User: Which surface of the tail assembly chaperone does this nanobody cover?

Target: MSNVFTLDSLREEADKTFAPVKVELSDGSHVTLRNLLRLAKNDRKKVLATLETLRSDEDKEGKTLDEIDTMVDAVTEVLKVVAGKDATKLVKELDGDLGMLMGVLNHWLEETAPGEAQNSPA

Starting nanobody: QLQLVESGGGLVQAGGSMRLSCAASGFTFSYKMGWHRQAPGKQRELVAKIVLVLPSYDDSVKGRFTISRDNTKNTVYLQMNSLKVEDTAVYYCAAKVFGKTEVTQYWGQGTQVTVSS

A model of the two together, with the target as the first chain:
């Protein structure tokens, strides 16, 4: 037993550690947002690049409507990537509302953060 | 309706530590919160911000100051260690809130931090 592990047992542990986030929509249905570390490599790179852009882009005062639309598009694309098959349903519910989009993104980040970042402050 | 209230300021000797708090009321989520400071006769400058879960710092405070937030209490903190006389300033909390097509910036009233040599 101690010298053997199965790929199924390793997969089960990974599924628990990197569990998806469930979001309940207004009609009571649910969508699933995949964990950051369960994304394909190129998708993960795109998500991380967008997050860094959001962190650094906020240094100047005010934003034009074009800049706000750019943020809406960027966050929407991240949520489409992480929602996968549920993307259309989620995007329709959020309806380009930047506040809602950022709220969902923030909640997903709080739950999906890698190991040390997944430890909430006590 | 929307308010930010800072607390925790005061007098401290150089090398000491101090923790500022900023309680937000009237909104459920702010994507960006931060701390700015203004010394007498100087322009207000950014000290630290946290965008979603991602902190960033001015170079002058990096390694000495830590920003954190508690979303359940709608509160942001600034832990200031290894304080220097040059850190003396009024510290202001700031928050940005997105509406559907707009961004609004809110400011607190400020709290004085004085670092004596």
């Amino acid at each position: 037993m101690s010298n053997v592990f199965t790929l199924d047992s390793l997969r089960e542990e990974a599924d628990k550690t990197f569990a998806p986030v469930k979001v309940e929509l207004s009609d009571g249905s649910h969508v699933t947002l995949r964990n950051l570390l369960r994304l394909a490599k190129n998708d993960r790179k795109k998500v991380l690049a967008t997050l860094e852009t959001l962190r650094s882009d906020e240094d100047k005062e005010g934003k034009t409507l074009d800049e706000i639309d750019t943020m809406v598009d960027a966050v929407t694309e991240v949520l489409k990537v992480v929602a996968g098959k549920d993307a259309t349903k989620l995007v329709k519910e959020l309806d380009g509302d930047l506040g809602m989009l950022m709220g969902v993104l923030n909640h997903w980040l709080e739950e999906t953060a890698p190991g040390e970042a997944q430890n909430s402050p006590a | 309706q929307l308010q930010l209230v800072e607390s925790g300021g005061g007098l401290v000797q150089a090398g000491g530590s101090m923790r500022l708090s900023c309680a937000a009321s009237g909104f459920t989520f702010s994507y960006k919160m931060g701390w700015h400071r203004q010394a007498p006769g100087k322009q207000r400058e950014l000290v630290a911000k946290i965008v979603l879960v991602l902190p960033s710092y001015d170079d002058s405070v990096k390694g000495r100051f830590t920003i954190s937030r508690d979303n359940t209490k709608n509160t942001v903190y600034l832990q200031m260690n290894s304080l220097k006389v040059e850190d003396t300033a009024v510290y202001y909390c700031a928050a940005k809130v997105f509406g559907k097509t707009e961004v609004t910036q809110y400011w607190g009233q400020g709290t004085q931090v004085t670092v004596s040599s």

Reply: It covers a largely hydrophobic helical face around target Met102 and Leu109, bordered by Arg55 and acidic loops. Structures and outcomes here are computed rather than measured, with each binding change reflecting a model's assessment of the predicted interface. Numbering is sequential along each chain.

User: What does phenylalanine in place of Lys96 do in CDR3?

Reply: Predicted binding is essentially unchanged, so the starting design stays. Lysine grazes target Glu58 and Lys60, while phenylalanine rests against Asp59 and Lys60 without evident benefit.

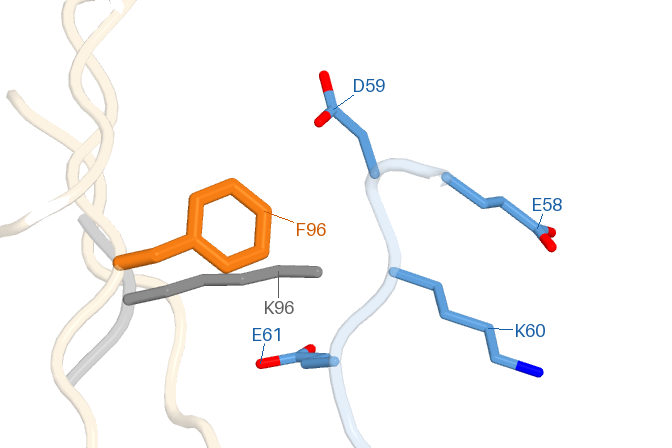
Phenylalanine in place of Lys96 near target Asp59 and Lys60, with the old side chain gray, the new orange and target residues blue. The close-ups each come from a single predicted structure, whose polar contacts are dashed; the text follows the consensus of the predictions, so the two can differ.

User: And lysine in place of Val53 with aspartate in place of Leu54, in CDR2?

Reply: The pair is predicted to impair binding. Originally, Val53 meets target Leu109, and binder Leu54 meets target Leu51 and Arg55. The variant cannot be placed reliably, but charges plausibly suit these nonpolar contacts poorly.

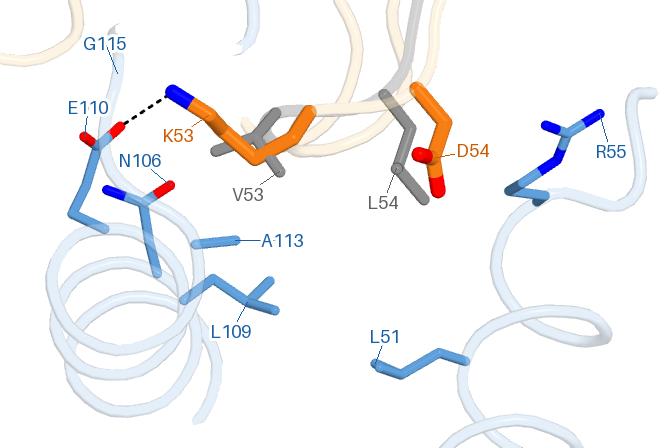
Lysine in place of Val53 and aspartate in place of Leu54, near target Leu51, Arg55 and Leu109.

User: What about tyrosine in place of Phe98 with serine in place of Glu102, in CDR3?

Reply: This is a predicted gain and becomes the best design so far. Either ring lies against target Met71, Leu98 and Met102, and serine, like glutamate, only skims the surface. Binder Tyr31 gains target Gly103 and Asn106, while binder Phe29 loses Met102 and Gly103. Neither edit can take sole credit.

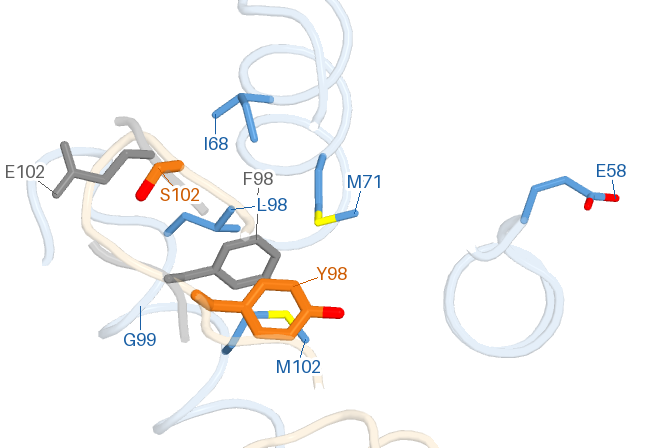
Tyrosine in place of Phe98 and serine in place of Glu102, near target Ile68, Met71 and Leu98.

User: Histidine in place of Tyr31 in CDR1, with threonine in place of Ser56 in CDR2?

Reply: The calculation is indifferent, and neither is kept. Histidine retains target Met102 and trades tyrosine's other packing for a hydrogen bond to the Gly103 backbone. Threonine, like serine, hardly reaches target Arg55.

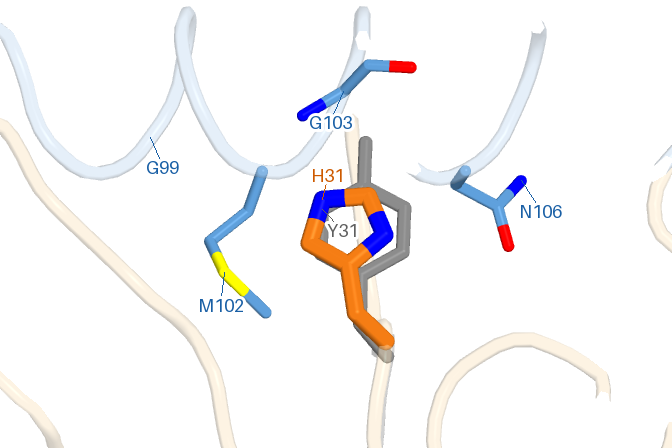
Histidine in place of Tyr31, near target Met102 and Gly103.

User: Phenylalanine in place of Tyr98, with serine in place of Lys100 in CDR3?

Reply: That is a predicted loss, with no dependable pose. Lys100 lies against target Asp97 and shares a backbone hydrogen bond with target Leu98. Since phenylalanine fits in the starting design, losing the positive charge may matter, though the edits are not separated.

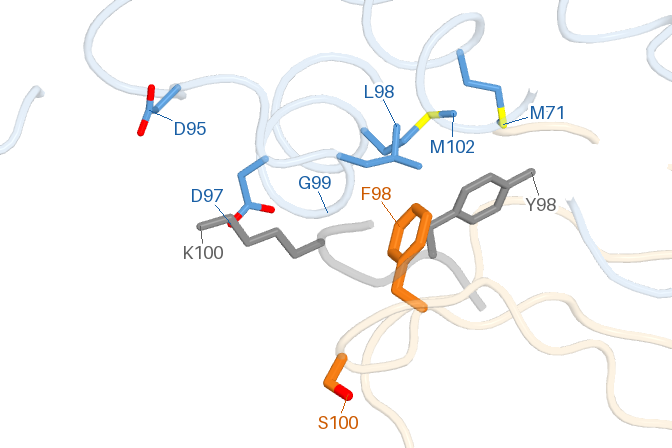
Phenylalanine in place of Tyr98 and serine in place of Lys100, near target Met71 and Asp97.

User: How about glutamate in place of Lys49 in CDR2, with aspartate in place of Lys100?

Reply: The calculation strongly disfavors them. Lys49 donates hydrogen bonds to the target backbone at Arg55 and Asp57, which glutamate cannot do, and aspartate would face target Asp95 and Asp97. Repulsion is plausible, but the new geometry is uncertain.

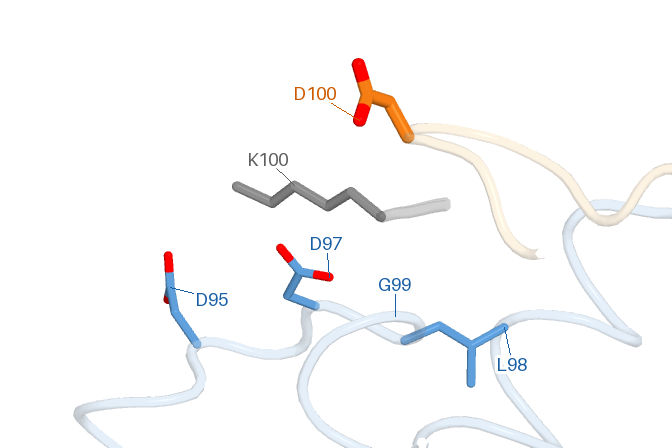
Aspartate in place of Lys100, laid onto the earlier pose near target Asp95 and Asp97.

User: Phenylalanine in place of Tyr31, alone?

Reply: Predicted binding holds level, so tyrosine stays. The ring keeps target Met102 but exchanges Gly103 and Asn106 for Leu98 and Gly99 as the nanobody shifts. New salt bridges from binder Lys96 may offset hydrogen bonds lost by binder Lys32 and Lys49.

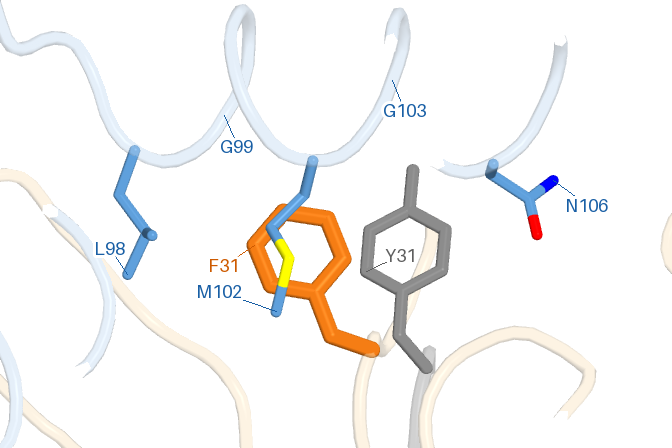
Phenylalanine in place of Tyr31, near target Leu98, Gly99 and Met102.

User: Leucine in place of Tyr31, with asparagine in place of Val53?

Reply: This variant is predicted to destabilize the complex. Tyr31 covers target Met102, Gly103 and Asn106, and Val53 covers Leu109 and Glu110. The new contacts are unresolved, but losing a ring and adding polarity could weaken packing along this helix.

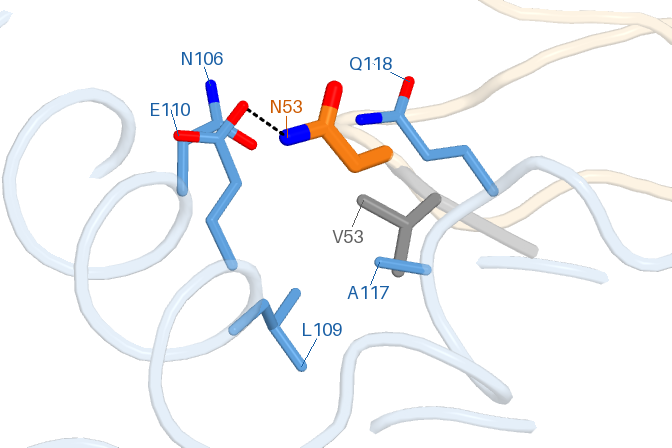
Asparagine in place of Val53, near target Leu109 and Glu110.

User: What of asparagine in place of Leu52 in CDR2, with valine in place of Thr101 in CDR3?

Reply: No clear change is predicted, and neither carries forward. Leucine touches target Met102, Leu105, Asn106 and Leu109. Asparagine keeps Leu109 and hydrogen bonds to Asn106, perhaps compensating for lost packing. Binder position 101 remains peripheral.

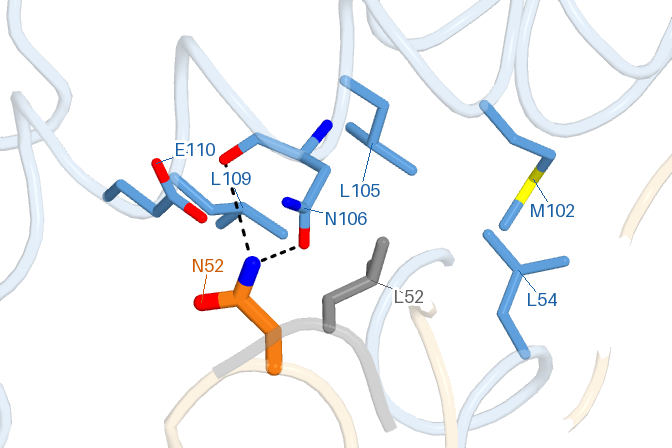
Asparagine in place of Leu52, near target Asn106 and Leu109.

User: Arginine in place of Lys100?

Reply: It is predicted to improve binding, giving the new best design so far. Arginine keeps lysine's contacts and adds salt bridges to target Asp95 and Asp97, plus a hydrogen bond to the Asp95 backbone. Its broad guanidinium group probably spans this acidic loop better than a single amine.

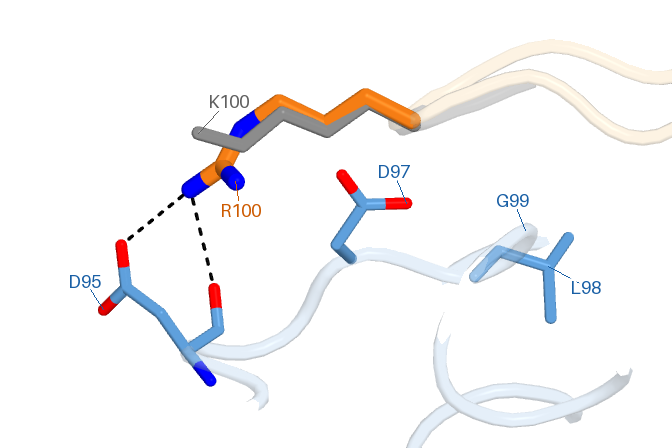
Arginine in place of Lys100, near target Asp95 and Asp97.

User: Aspartate in place of Gly99 with isoleucine in place of Val103, both in CDR3?

Reply: Together they bring a predicted loss. Binder Gly99 shares a backbone hydrogen bond with target Gly99, whereas aspartate makes no lasting contact. Isoleucine keeps target Lys63 and adds Ile68, but the nanobody shifts and its Tyr31 loses target Gly103 and Asn106.

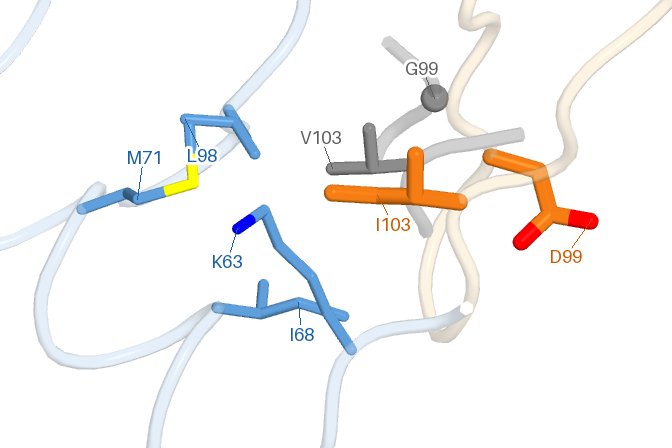
Aspartate in place of Gly99 and isoleucine in place of Val103, near target Lys63, Ile68 and Leu98.

User: Leucine in place of Ile50 in CDR2, with tyrosine in place of Arg100?

Reply: A large loss is predicted, with no trustworthy pose. Ile50 only brushes target Ala117, so losing arginine's salt bridges is the likelier cause.

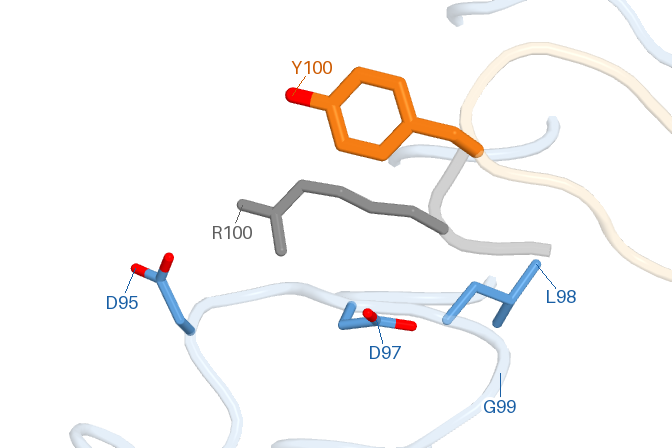
Tyrosine in place of Arg100, laid onto the earlier pose near target Asp95 and Asp97.

User: Aspartate in place of Val97 in CDR3, with lysine in place of Arg100?

Reply: The calculation disfavors this pair. Binder position 97 has no stable contact before or after, but the pose moves and lysine holds none of arginine's contacts. Lysine does reach the target in earlier designs, so the aspartate may contribute indirectly.

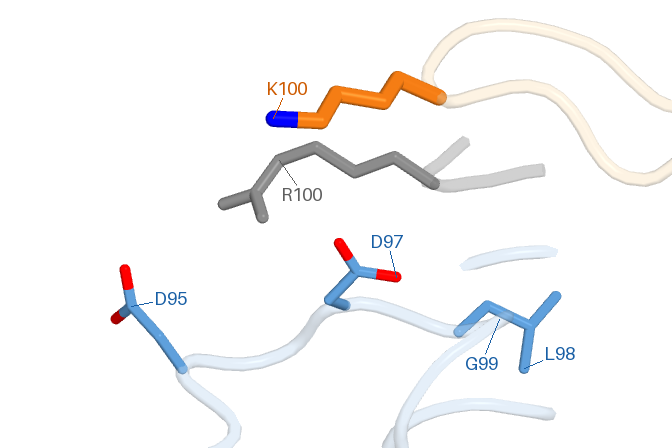
Lysine in place of Arg100, near target Asp95 and Asp97.

User: Arginine in place of Tyr98?

Reply: This edit is predicted to impair binding severely. Tyrosine sits on target Met71, Leu98 and Met102. Arginine's placement is uncertain, but that hydrophobic patch probably accommodates a charge poorly.

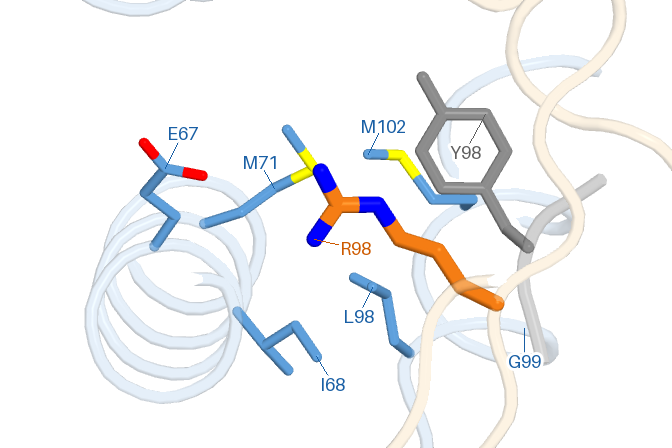
Arginine in place of Tyr98, near target Met71, Leu98 and Met102.

User: Tyrosine in place of Lys32 in CDR1, with serine in place of Arg100?

Reply: They are predicted to destabilize the complex greatly, and no reliable arrangement emerges. Lys32 pairs with target Asp59, and Arg100 with Asp95 and Asp97. Neutral replacements cannot form those salt bridges, a likely explanation.

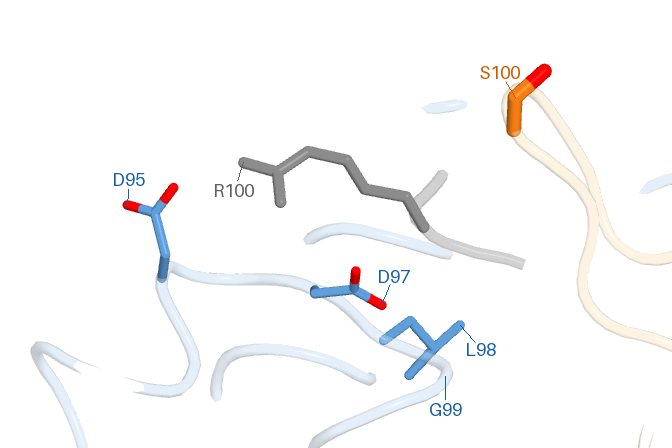
Serine in place of Arg100, laid onto the earlier pose near target Asp95 and Asp97.

User: Leucine in place of Phe29 in CDR1, with phenylalanine in place of Lys96?

Reply: The calculation favors this variant, which becomes the best design so far. Leucine gives up Phe29's contact with target Asn106. Phe96 rests on target Asp59 and removes a positive charge near target Lys63, possibly easing repulsion. That edit alone is neutral in the starting design, so the gain may depend on leucine or the intervening edits.

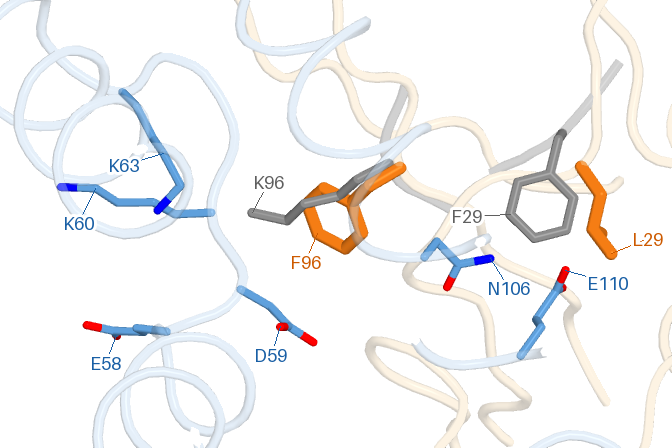
Leucine in place of Phe29 and phenylalanine in place of Lys96, with target Asp59, Lys63 and Asn106.

User: Alanine in place of Val51 in CDR2, with asparagine in place of Gly99?

Reply: Binding is predicted to suffer. Alanine preserves valine's packing and backbone hydrogen bond with target Arg55, and asparagine preserves the backbone bond to target Gly99. The contacts do not explain this loss.

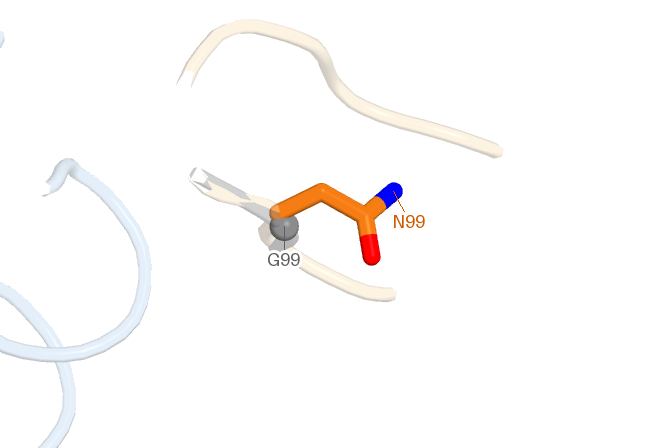
Asparagine in place of binder Gly99, with no target residue close enough to draw.

User: Which design is best overall?

Reply: It combines leucine in place of Phe29, phenylalanine in place of Lys96, tyrosine in place of Phe98, arginine in place of Lys100 and serine in place of Glu102. Its predicted binding is far better than the starting design's, with moderate confidence in the interface.

Final nanobody: QLQLVESGGGLVQAGGSMRLSCAASGFTLSYKMGWHRQAPGKQRELVAKIVLVLPSYDDSVKGRFTISRDNTKNTVYLQMNSLKVEDTAVYYCAAFVYGRTSVTQYWGQGTQVTVSS

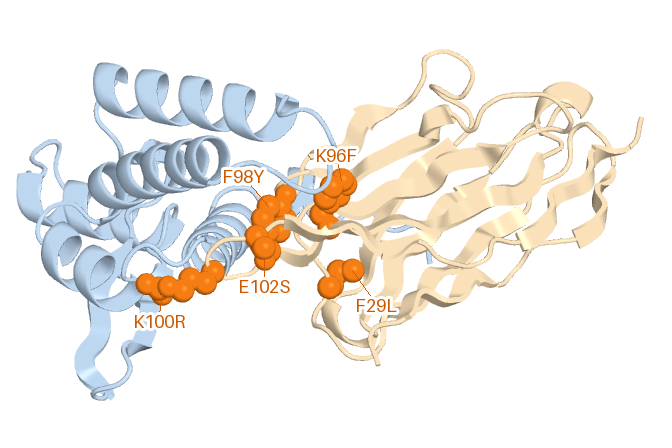
The final complex, with the target pale blue, the binder pale orange and side chains that differ from the start as orange spheres.

User: What does this target want from a binder?

Reply: The predictions favor an aromatic ring at binder position 98 against target Met71, Leu98 and Met102, and arginine at position 100 against target Asp95 and Asp97. Along the target helix from Met102 to Glu110, they accept tyrosine, phenylalanine or histidine at binder position 31, and leucine or asparagine at 52.

Paired edits give less certain support for keeping binder Val53 and Leu54 nonpolar, retaining Lys32, Lys49 and Gly99, and combining Leu29 with Phe96. The predictions argue against putting charges on the hydrophobic contacts, or neutral or acidic side chains at binder position 100.